# Fitting an antibody to a Clostridium HxlR-type protein

The binder covers a surface of helices, strands and loops on an HTH hxlR-type domain-containing protein from Clostridium, where charged side chains lie among hydrophobic ones. All structures and binding outcomes here are computed rather than measured.

Target: MKKKKLRDEDAIEKSLKLLSGKWRLRVILEIYKEDKIRFNKLQKNIDGISSIMLTRILKELIENKLVLREQFDEIPPHVEYSLTREALGLCQVFNVLEELGKKLK

Starting antibody Fv: VH: EVQLVQSGAEVKKPGSSVKVSCKASGGSLYNYIVSWVRQAPGQGLEWMGGIVPVYGLINYAQKFQGRVTITADESTSTAYMELSSLRSEDTAVYYCAREGSYTSFALDSWGQGTLVTVSS VL: NFMLTQPHSVSESPGKTVTISCTRSSGKKKISFVYWYQQRPGSAPTTVIYRTYYRPSGVPDRFSGSIDSSSNSASLTISGLKTEDEADYYCQSLSIPDFITVFGGGTKLTVL

Predicted starting complex, target first:
């Protein structure tokens, strides 16, 4: 049998801290489903999330370069959120979560 | 910015395969989308597929699914595209392109192109 | 997948303004991020607009990009046309997250 590869546990812990919690992966998933999305639609797509919580999560995702925020100075002004290239790796995470979820009751 | 140098022109017979290389210098392929785009004589650009090497994430255009294989070798900073079951319609210039560091998903760095001629 | 439709050719005089359209085929998603490439004969393409609106360093500010969600289209506008702008122009968009990429058919710009 092949030996199990050693993992960089410090790198994993950084990802866990960023992605843990009730809402964070769900927020990423809802942005993922849209190419770009405004705050209010994003909040509407996630049942039960408060605007305070969504604002906090988006700020963290932007600071960690997983989400791009663009502001357009039109009347009225608006803001859009989209995923970065760095977030593309989460596609594989969602695929695994989907397959696992199909097996759960 | 990154420089992409492709392997030389090839003449192939119908039914054979071709493998084109794309070597990066002055930058890396590892953390970027690397795409393969072809252009038949007098025709437009046609995306064949791409790879994000760090994630092992590979996708192909539906038209080429089953005939194209895209790989990357981190140790040599080289991406490869192999197209099998060649037909005369596959005669084209084949480009590799990497997304830009600051331009998010734009194909900013292009190789010089590799002419593949498929003739009997 | 989706398709991007461009006019086959456009022409205009030096000093004038031209607009090249790029229309996404109807489907579940509207046109979103659009990229524009210039290609001269015998050369690889170069980026003139990324993410619908932005110019890479070195691209003149007479190049601009826009989007019209109601017609599901993007546009490249080149003002103050110069003879050096004569080239083929391609729009491009991609599907996130799978990064499946689609090019428009290309537009030949002639500057007369």
């Amino acid at each position: 049998m092949k030996k199990k590869k050693l993992r960089d546990e410090d790198a994993i812990e950084k990802s866990l801290k960023l992605l843990s919690g009730k809402w964070r992966l769900r927020v990423i998933l809802e942005i993922y489903k849209e190419d770009k999305i405004r705050f209010n639609k994003l909040q509407k797509n996630i049942d039960g999330i408060s605007s305070i919580m969504l604002t906090r999560i988006l700020k963290e995702l932007i600071e960690n370069k997983l989400v791009l925020r663009e502001q357009f100075d039109e009347i009225p002004p608006h803001v859009e959120y989209s995923l970065t290239r760095e977030a593309l790796g989460l596609c594989q995470v969602f695929n695994v979560l989907e397959e696992l979820g199909k097996k759960l009751k | 910015e990154v420089q992409l140098v492709q392997s030389g022109a090839e003449v192939k017979k119908p039914g054979s395969s071709v493998k084109v290389s794309c070597k990066a210098s002055g930058g890396s392929l590892y953390n970027y989308i690397v795409s393969w785009v072809r252009q038949a004589p007098g025709q437009g650009l046609e995306w064949m597929g791409g790879i994000v090497p760090v994630y092992g994430l590979i996708n192909y255009a539906q038209k080429f699914q089953g005939r194209v294989t895209i790989t990357a070798d981190e140790s040599t900073s080289t991406a490869y595209m192999e197209l099998s079951s060649l037909r005369s319609e596959d005669t084209a210039v084949y480009y590799c392109a990497r997304e830009g560091s600051y331009t998010s998903f734009a194909l900013d760095s292009w190789g010089q192109g590799t002419l593949v001629t498929v003739s009997s | 997948n989706f398709m991007l439709t461009q006019p086959h050719s456009v022409s205009e005089s030096p000093g004038k303004t031209v607009t090249i359209s790029c229309t996404r085929s109807s489907g579940k998603k509207k046109i979103s991020f659009v990229y524009w490439y210039q290609q001269r004969p015998g050369s690889a393409p170069t980026t003139v607009i990324y993410r619908t609106y932005y110019r890479p360093s070195g691209v003149p500010d007479r190049f601009s990009g826009s989007i019209d969600s109601s017609s599901n289209s993007a546009s490249l506008t080149i003002s103050g046309l110069k003879t050096e702008d004569e080239a083929d122009y391609y729009c491009q968009s991609l599907s996130i997250p799978d990064f499946i990429t689609v090019f428009g058919g290309g537009t030949k710009l002639t500057v007369l």

Binder residues are marked VH or VL, and numbering is sequential along each chain. Each variant is made from, and compared with, the best design so far.

## Variant 1: VL R51F

Problem: VL R51 forms a salt bridge with target E70 and a hydrogen bond with target S82. Does VL R51F bind better or worse?

Solution: Far worse, by prediction, and no reliable pose emerges. Phenylalanine supplies neither charge nor a side-chain hydrogen bond, which probably explains the loss.

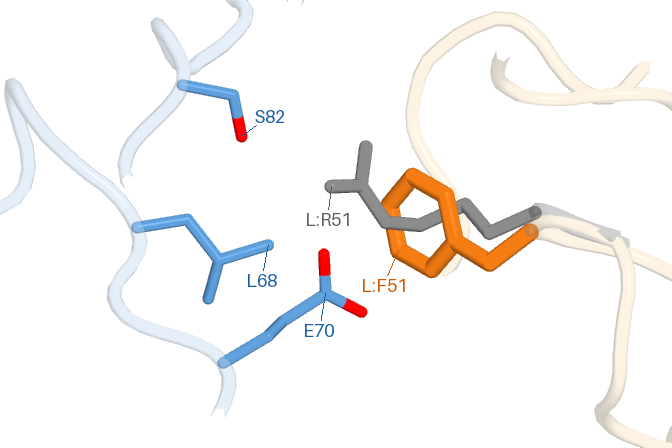
VL R51F is overlaid on the earlier pose, with the old side chain gray, the new one orange, and target L68, E70 and S82 blue. Here and below, any dashes link polar atoms that lie close in one sampled model; the text follows the consensus of the predictions, so the two can differ.

## Variant 2: VH F105P

Problem: VH F105, in CDR-H3, rests against target R85. Would skipping VH F105P mean missing a better binder?

Solution: No, predicted binding falls sharply, and the binder's placement is uncertain. Proline removes the aromatic ring and may distort the loop.

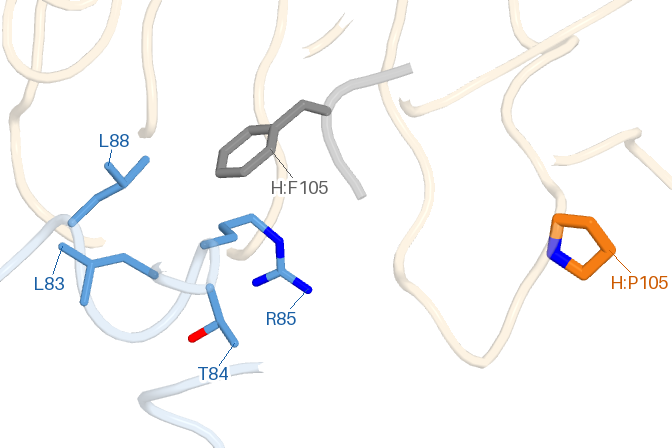
VH F105P is overlaid on the earlier pose beside target L83, T84, R85 and L88.

## Variant 3: VH Y55T + VL L94I

Problem: VH Y55 lies against target L88 and G89 and hydrogen-bonds to the target's E86 backbone, while its own backbone bonds to target Q92. VL L94 grazes target D35. Is VH Y55T + VL L94I an improvement?

Solution: No, it is a large predicted regression, with no dependable pose. Threonine probably lacks tyrosine's reach, though either swap could be responsible.

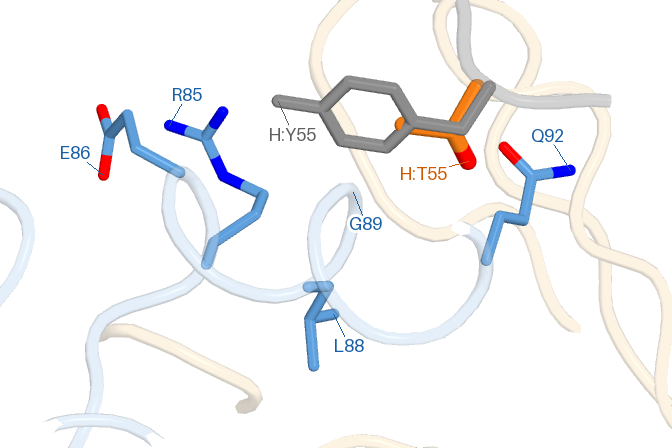
VH Y55T is overlaid on the earlier pose near target E86, L88, G89 and Q92.

## Variant 4: VL K29Q + VL Y53Q

Problem: VL K29 forms a salt bridge with target D35, and VL Y53 leans on target F72. What impact does VL K29Q + VL Y53Q have?

Solution: A strongly negative one is predicted, leaving the pose unresolved. Losing the charge, the aromatic contact or both may be the cause.

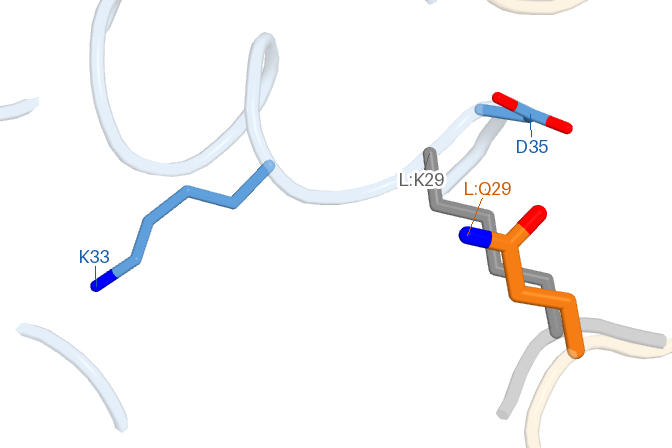
VL K29Q is overlaid on the earlier pose near target K33 and D35.

## Variant 5: VH F105Y

Problem: VH F105Y adds a hydroxyl to the ring that meets target R85. What is the verdict?

Solution: Very unfavourable: modelled binding drops steeply, with no trustworthy placement. Since proline also fares badly, the site seems to suit a nonpolar ring of phenylalanine's size.

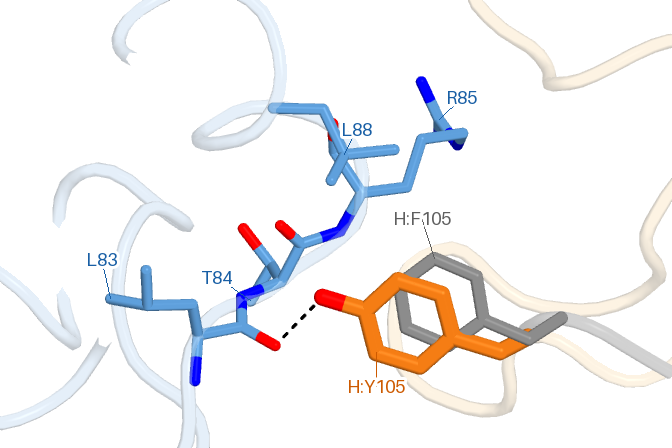
VH F105Y appears with target L83, T84, R85 and L88.

## Variant 6: VH V52L

Problem: VH V52, in CDR-H2, only brushes target L88. Is binding lost with VH V52L?

Solution: No, predicted binding improves, and the swap is carried forward. Leucine settles against target R85 and L88, while VH I33 loses its contact with L88. The longer side chain probably fills hydrophobic space that valine hardly reaches.

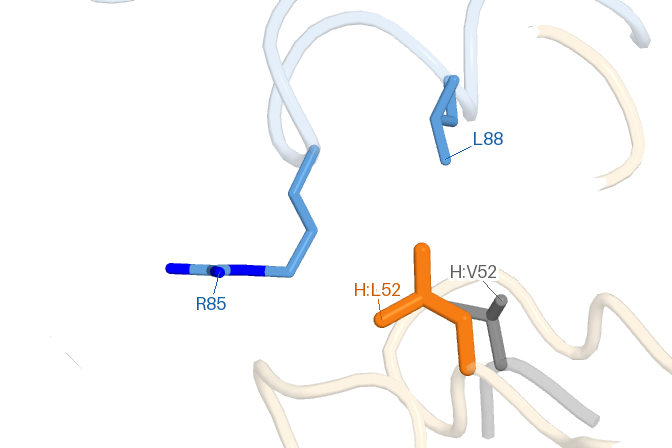
VH V52L appears with target R85 and L88.

## Variant 7: VH N31T + VH Y32E

Problem: The VH N31 backbone hydrogen-bonds to target R85, and VH Y32 lies against that arginine. Does VH N31T + VH Y32E bind better or worse?

Solution: Worse, by prediction. VH T31 keeps the backbone bond and VH Y102 gains contact with R85, but VH E32 scarcely reaches it. An opposite charge may be a poor substitute for the ring, although the swaps are not separated.

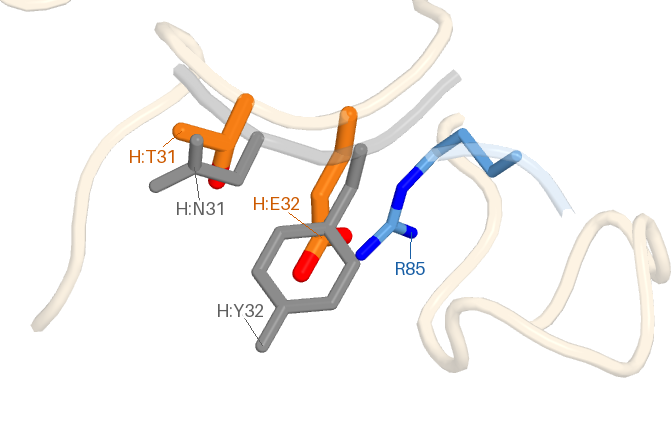
VH N31T + VH Y32E appears with target R85.

## Variant 8: VH Y32R

Problem: VH Y32R replaces only that tyrosine beside target R85. Would passing it over mean missing a better binder?

Solution: No, computed binding declines. The new arginine still touches R85, bringing like charges together. VL P97 gains contact with target C91, and VH Y55 loses its backbone bond to target Q92. Repulsion may contribute, but with neither charge helping, a neutral ring seems preferable here.

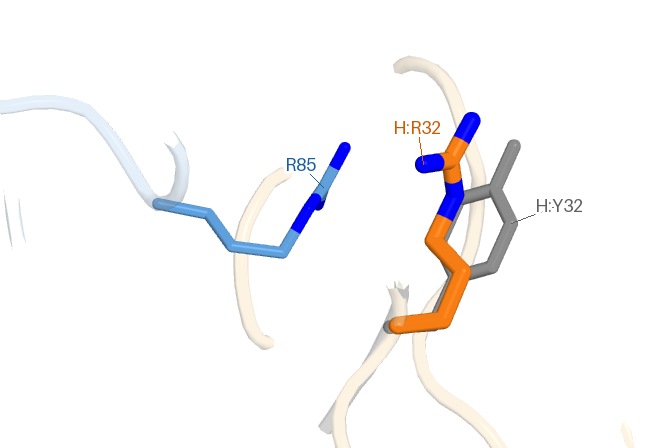
VH Y32R appears with target R85.

## Variant 9: VH F105S + VL R51W

Problem: VH F105 now contacts target R85 and L88. VL R51 touches target L68 and bonds with E70 and S82. Is VH F105S + VL R51W an improvement?

Solution: No, predicted binding is far poorer, with no credible pose. Serine gives up the ring and tryptophan the charge. Both positions are sensitive on their own, so both swaps may hurt.

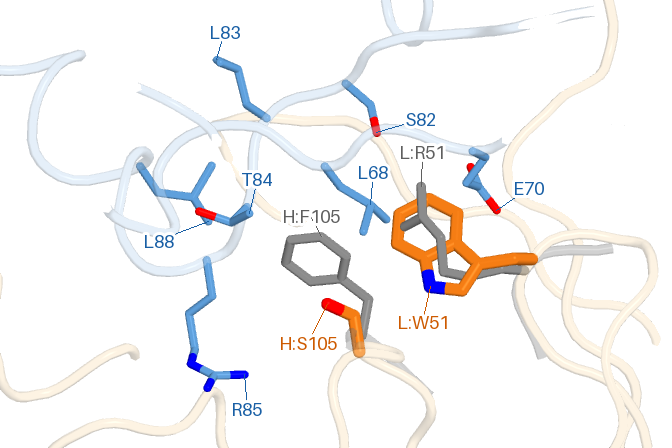
VH F105S + VL R51W is overlaid on the earlier pose near target L68, E70, S82, R85 and L88.

## Variant 10: VH Y55L + VL S32K

Problem: VH Y55 spans target E86, L88, G89 and Q92. VL S32 hydrogen-bonds to target D35 and also touches K36. How does VH Y55L + VL S32K affect binding?

Solution: Very negatively, according to the prediction, and the new contacts are uncertain. Leucine lacks tyrosine's hydroxyl, and lysine may crowd the target loop near positive K36. Either could account for the drop.

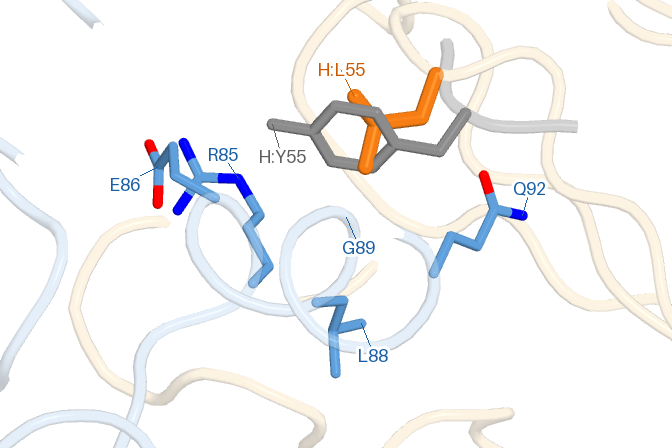
VH Y55L appears with target E86, L88, G89 and Q92.

## Variant 11: VH Y55S + VL I96S

Problem: VH Y55 covers that same helical patch, while VL I96 skims target D35, L83 and L88. What verdict does VH Y55S + VL I96S earn?

Solution: Strongly unfavourable: expected binding plunges, and no clear pose is found. Every VH Y55 replacement so far fares badly, which implicates the tyrosine, though each comes with another swap.

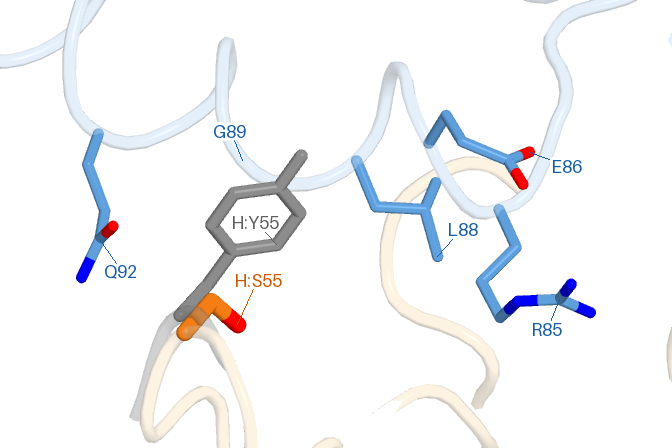
VH Y55S is overlaid on the earlier pose near target E86, L88, G89 and Q92.

## Variant 12: VL I31L

Problem: VL I31, in CDR-L1, makes no consistent contact with the target. Is binding lost with VL I31L?

Solution: No, a gain is predicted, and the swap is kept. Leucine makes no lasting contact either, and VL K29 stops resting against target D35. The contacts do not explain this gain.

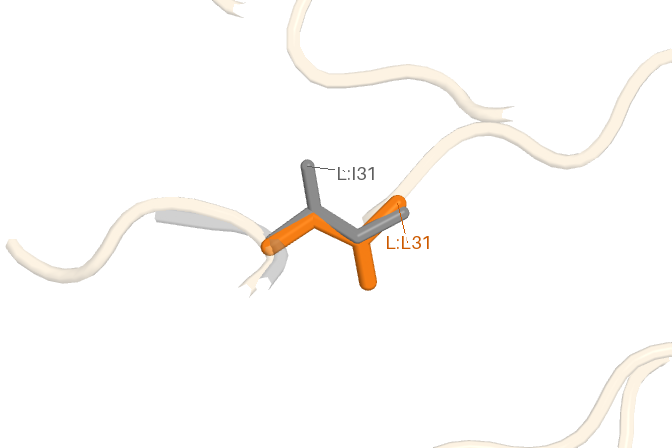
VL I31L appears with no target residue close enough to draw.

## Variant 13: VH E99D + VL P97K

Problem: VH E99 lies against target R85 in a salt bridge, and VL P97 touches target Y32. Does VH E99D + VL P97K bind better or worse?

Solution: Far better, by prediction, and both swaps are carried forward. VH D99 keeps the packing and salt bridge, while VL K97 retains contact with target Y32 and adds a backbone hydrogen bond to it. Target R85 gains contact with VH I33 and a backbone bond from VH G100. VH Y102 reaches target K65, while VH L57 leaves target Q92. The shorter acid may draw CDR-H3 closer, but neither swap can be credited alone.

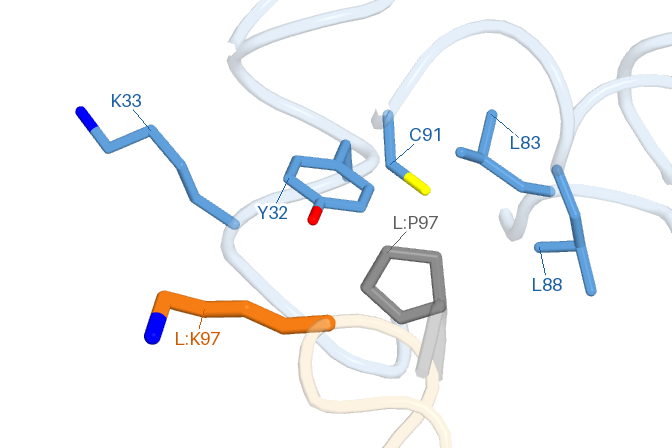
VL P97K appears with target Y32, K33, L83, L88 and C91.

## Variant 14: VH S101G

Problem: VH S101 makes only glancing contact with target R85. Would leaving out VH S101G mean missing a better binder?

Solution: No, modelled binding declines. VH G101 gains a backbone bond to R85 as VH G100 loses its own. VH T103 meets target T84, but VH L57 parts from target L88 and VH Y102 from target E86. Glycine's flexibility may unsettle the loop.

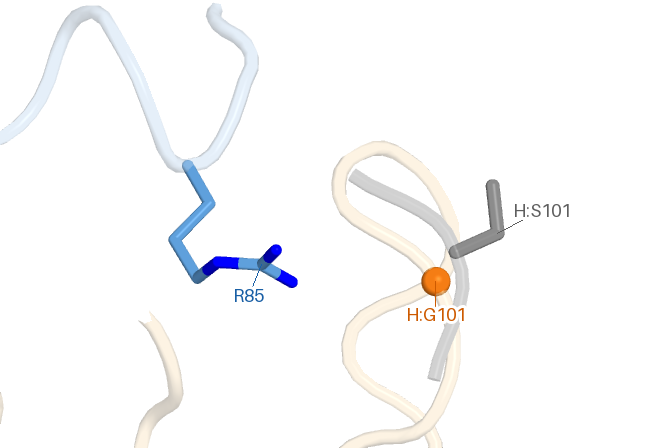
VH S101G appears with target R85.

## Variant 15: VH Y102F + VL F33Y

Problem: VH Y102 contacts target K65, T84, R85 and E86, with a backbone-to-backbone bond to R85. VL F33 sits against target D35, K36 and S82. Is VH Y102F + VL F33Y an improvement?

Solution: No, it is a predicted regression. VL Y33 gains hydrogen bonds to target E70 and S82 but leaves D35, and VH F102 holds no stable contact. VH S104 gains a bond to target R85, yet VH F105 loses R85, VH T103 loses target L68, and VL S32 loses its bond to D35. These losses probably outweigh the new bonds, though the responsible swap is unclear.

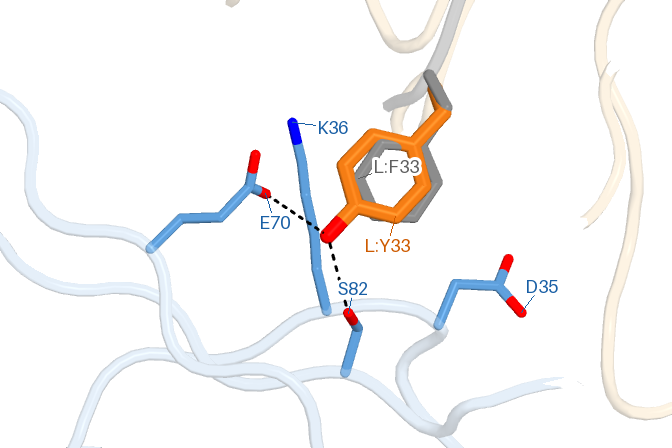
VL F33Y appears with target D35, K36, E70 and S82.

## What this target wants

The best design overall carries VH V52L + VH E99D + VL I31L + VL P97K and is predicted to bind far better than the start.

Final design: VH: EVQLVQSGAEVKKPGSSVKVSCKASGGSLYNYIVSWVRQAPGQGLEWMGGILPVYGLINYAQKFQGRVTITADESTSTAYMELSSLRSEDTAVYYCARDGSYTSFALDSWGQGTLVTVSS VL: NFMLTQPHSVSESPGKTVTISCTRSSGKKKLSFVYWYQQRPGSAPTTVIYRTYYRPSGVPDRFSGSIDSSSNSASLTISGLKTEDEADYYCQSLSIKDFITVFGGGTKLTVL

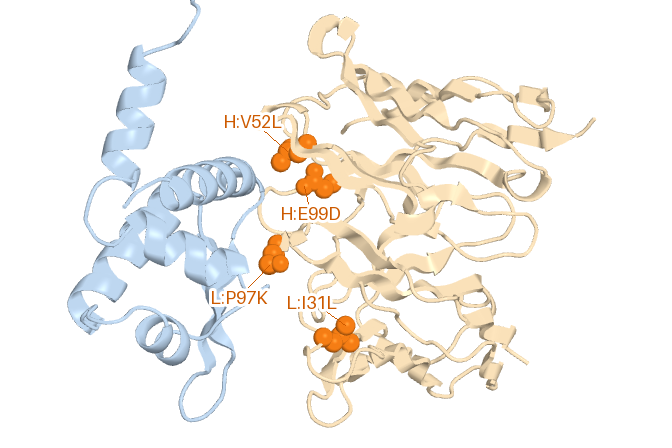
The final complex shows the target in pale blue and the binder in pale orange, with side chains that differ from the start as orange spheres.

The predictions favor surrounding target R85 with the rings of VH Y32, Y102 and F105, an acid at VH 99, and backbone hydrogen bonds. Beside target L88, they favor leucine at VH 52 and probably tyrosine at VH 55.

On VL, they favor arginine at 51 for target E70 and S82. Paired swaps more tentatively support a small polar residue at VL 32, rings at VL 33 and 53, and lysine at VL 97 together with aspartate at VH 99.

They argue against charging VH 32, removing the charge at VL 51, or placing glycine at VH 101. Even modest changes to the rings deserve caution, since a single added hydroxyl at VH 105 brings a large predicted loss.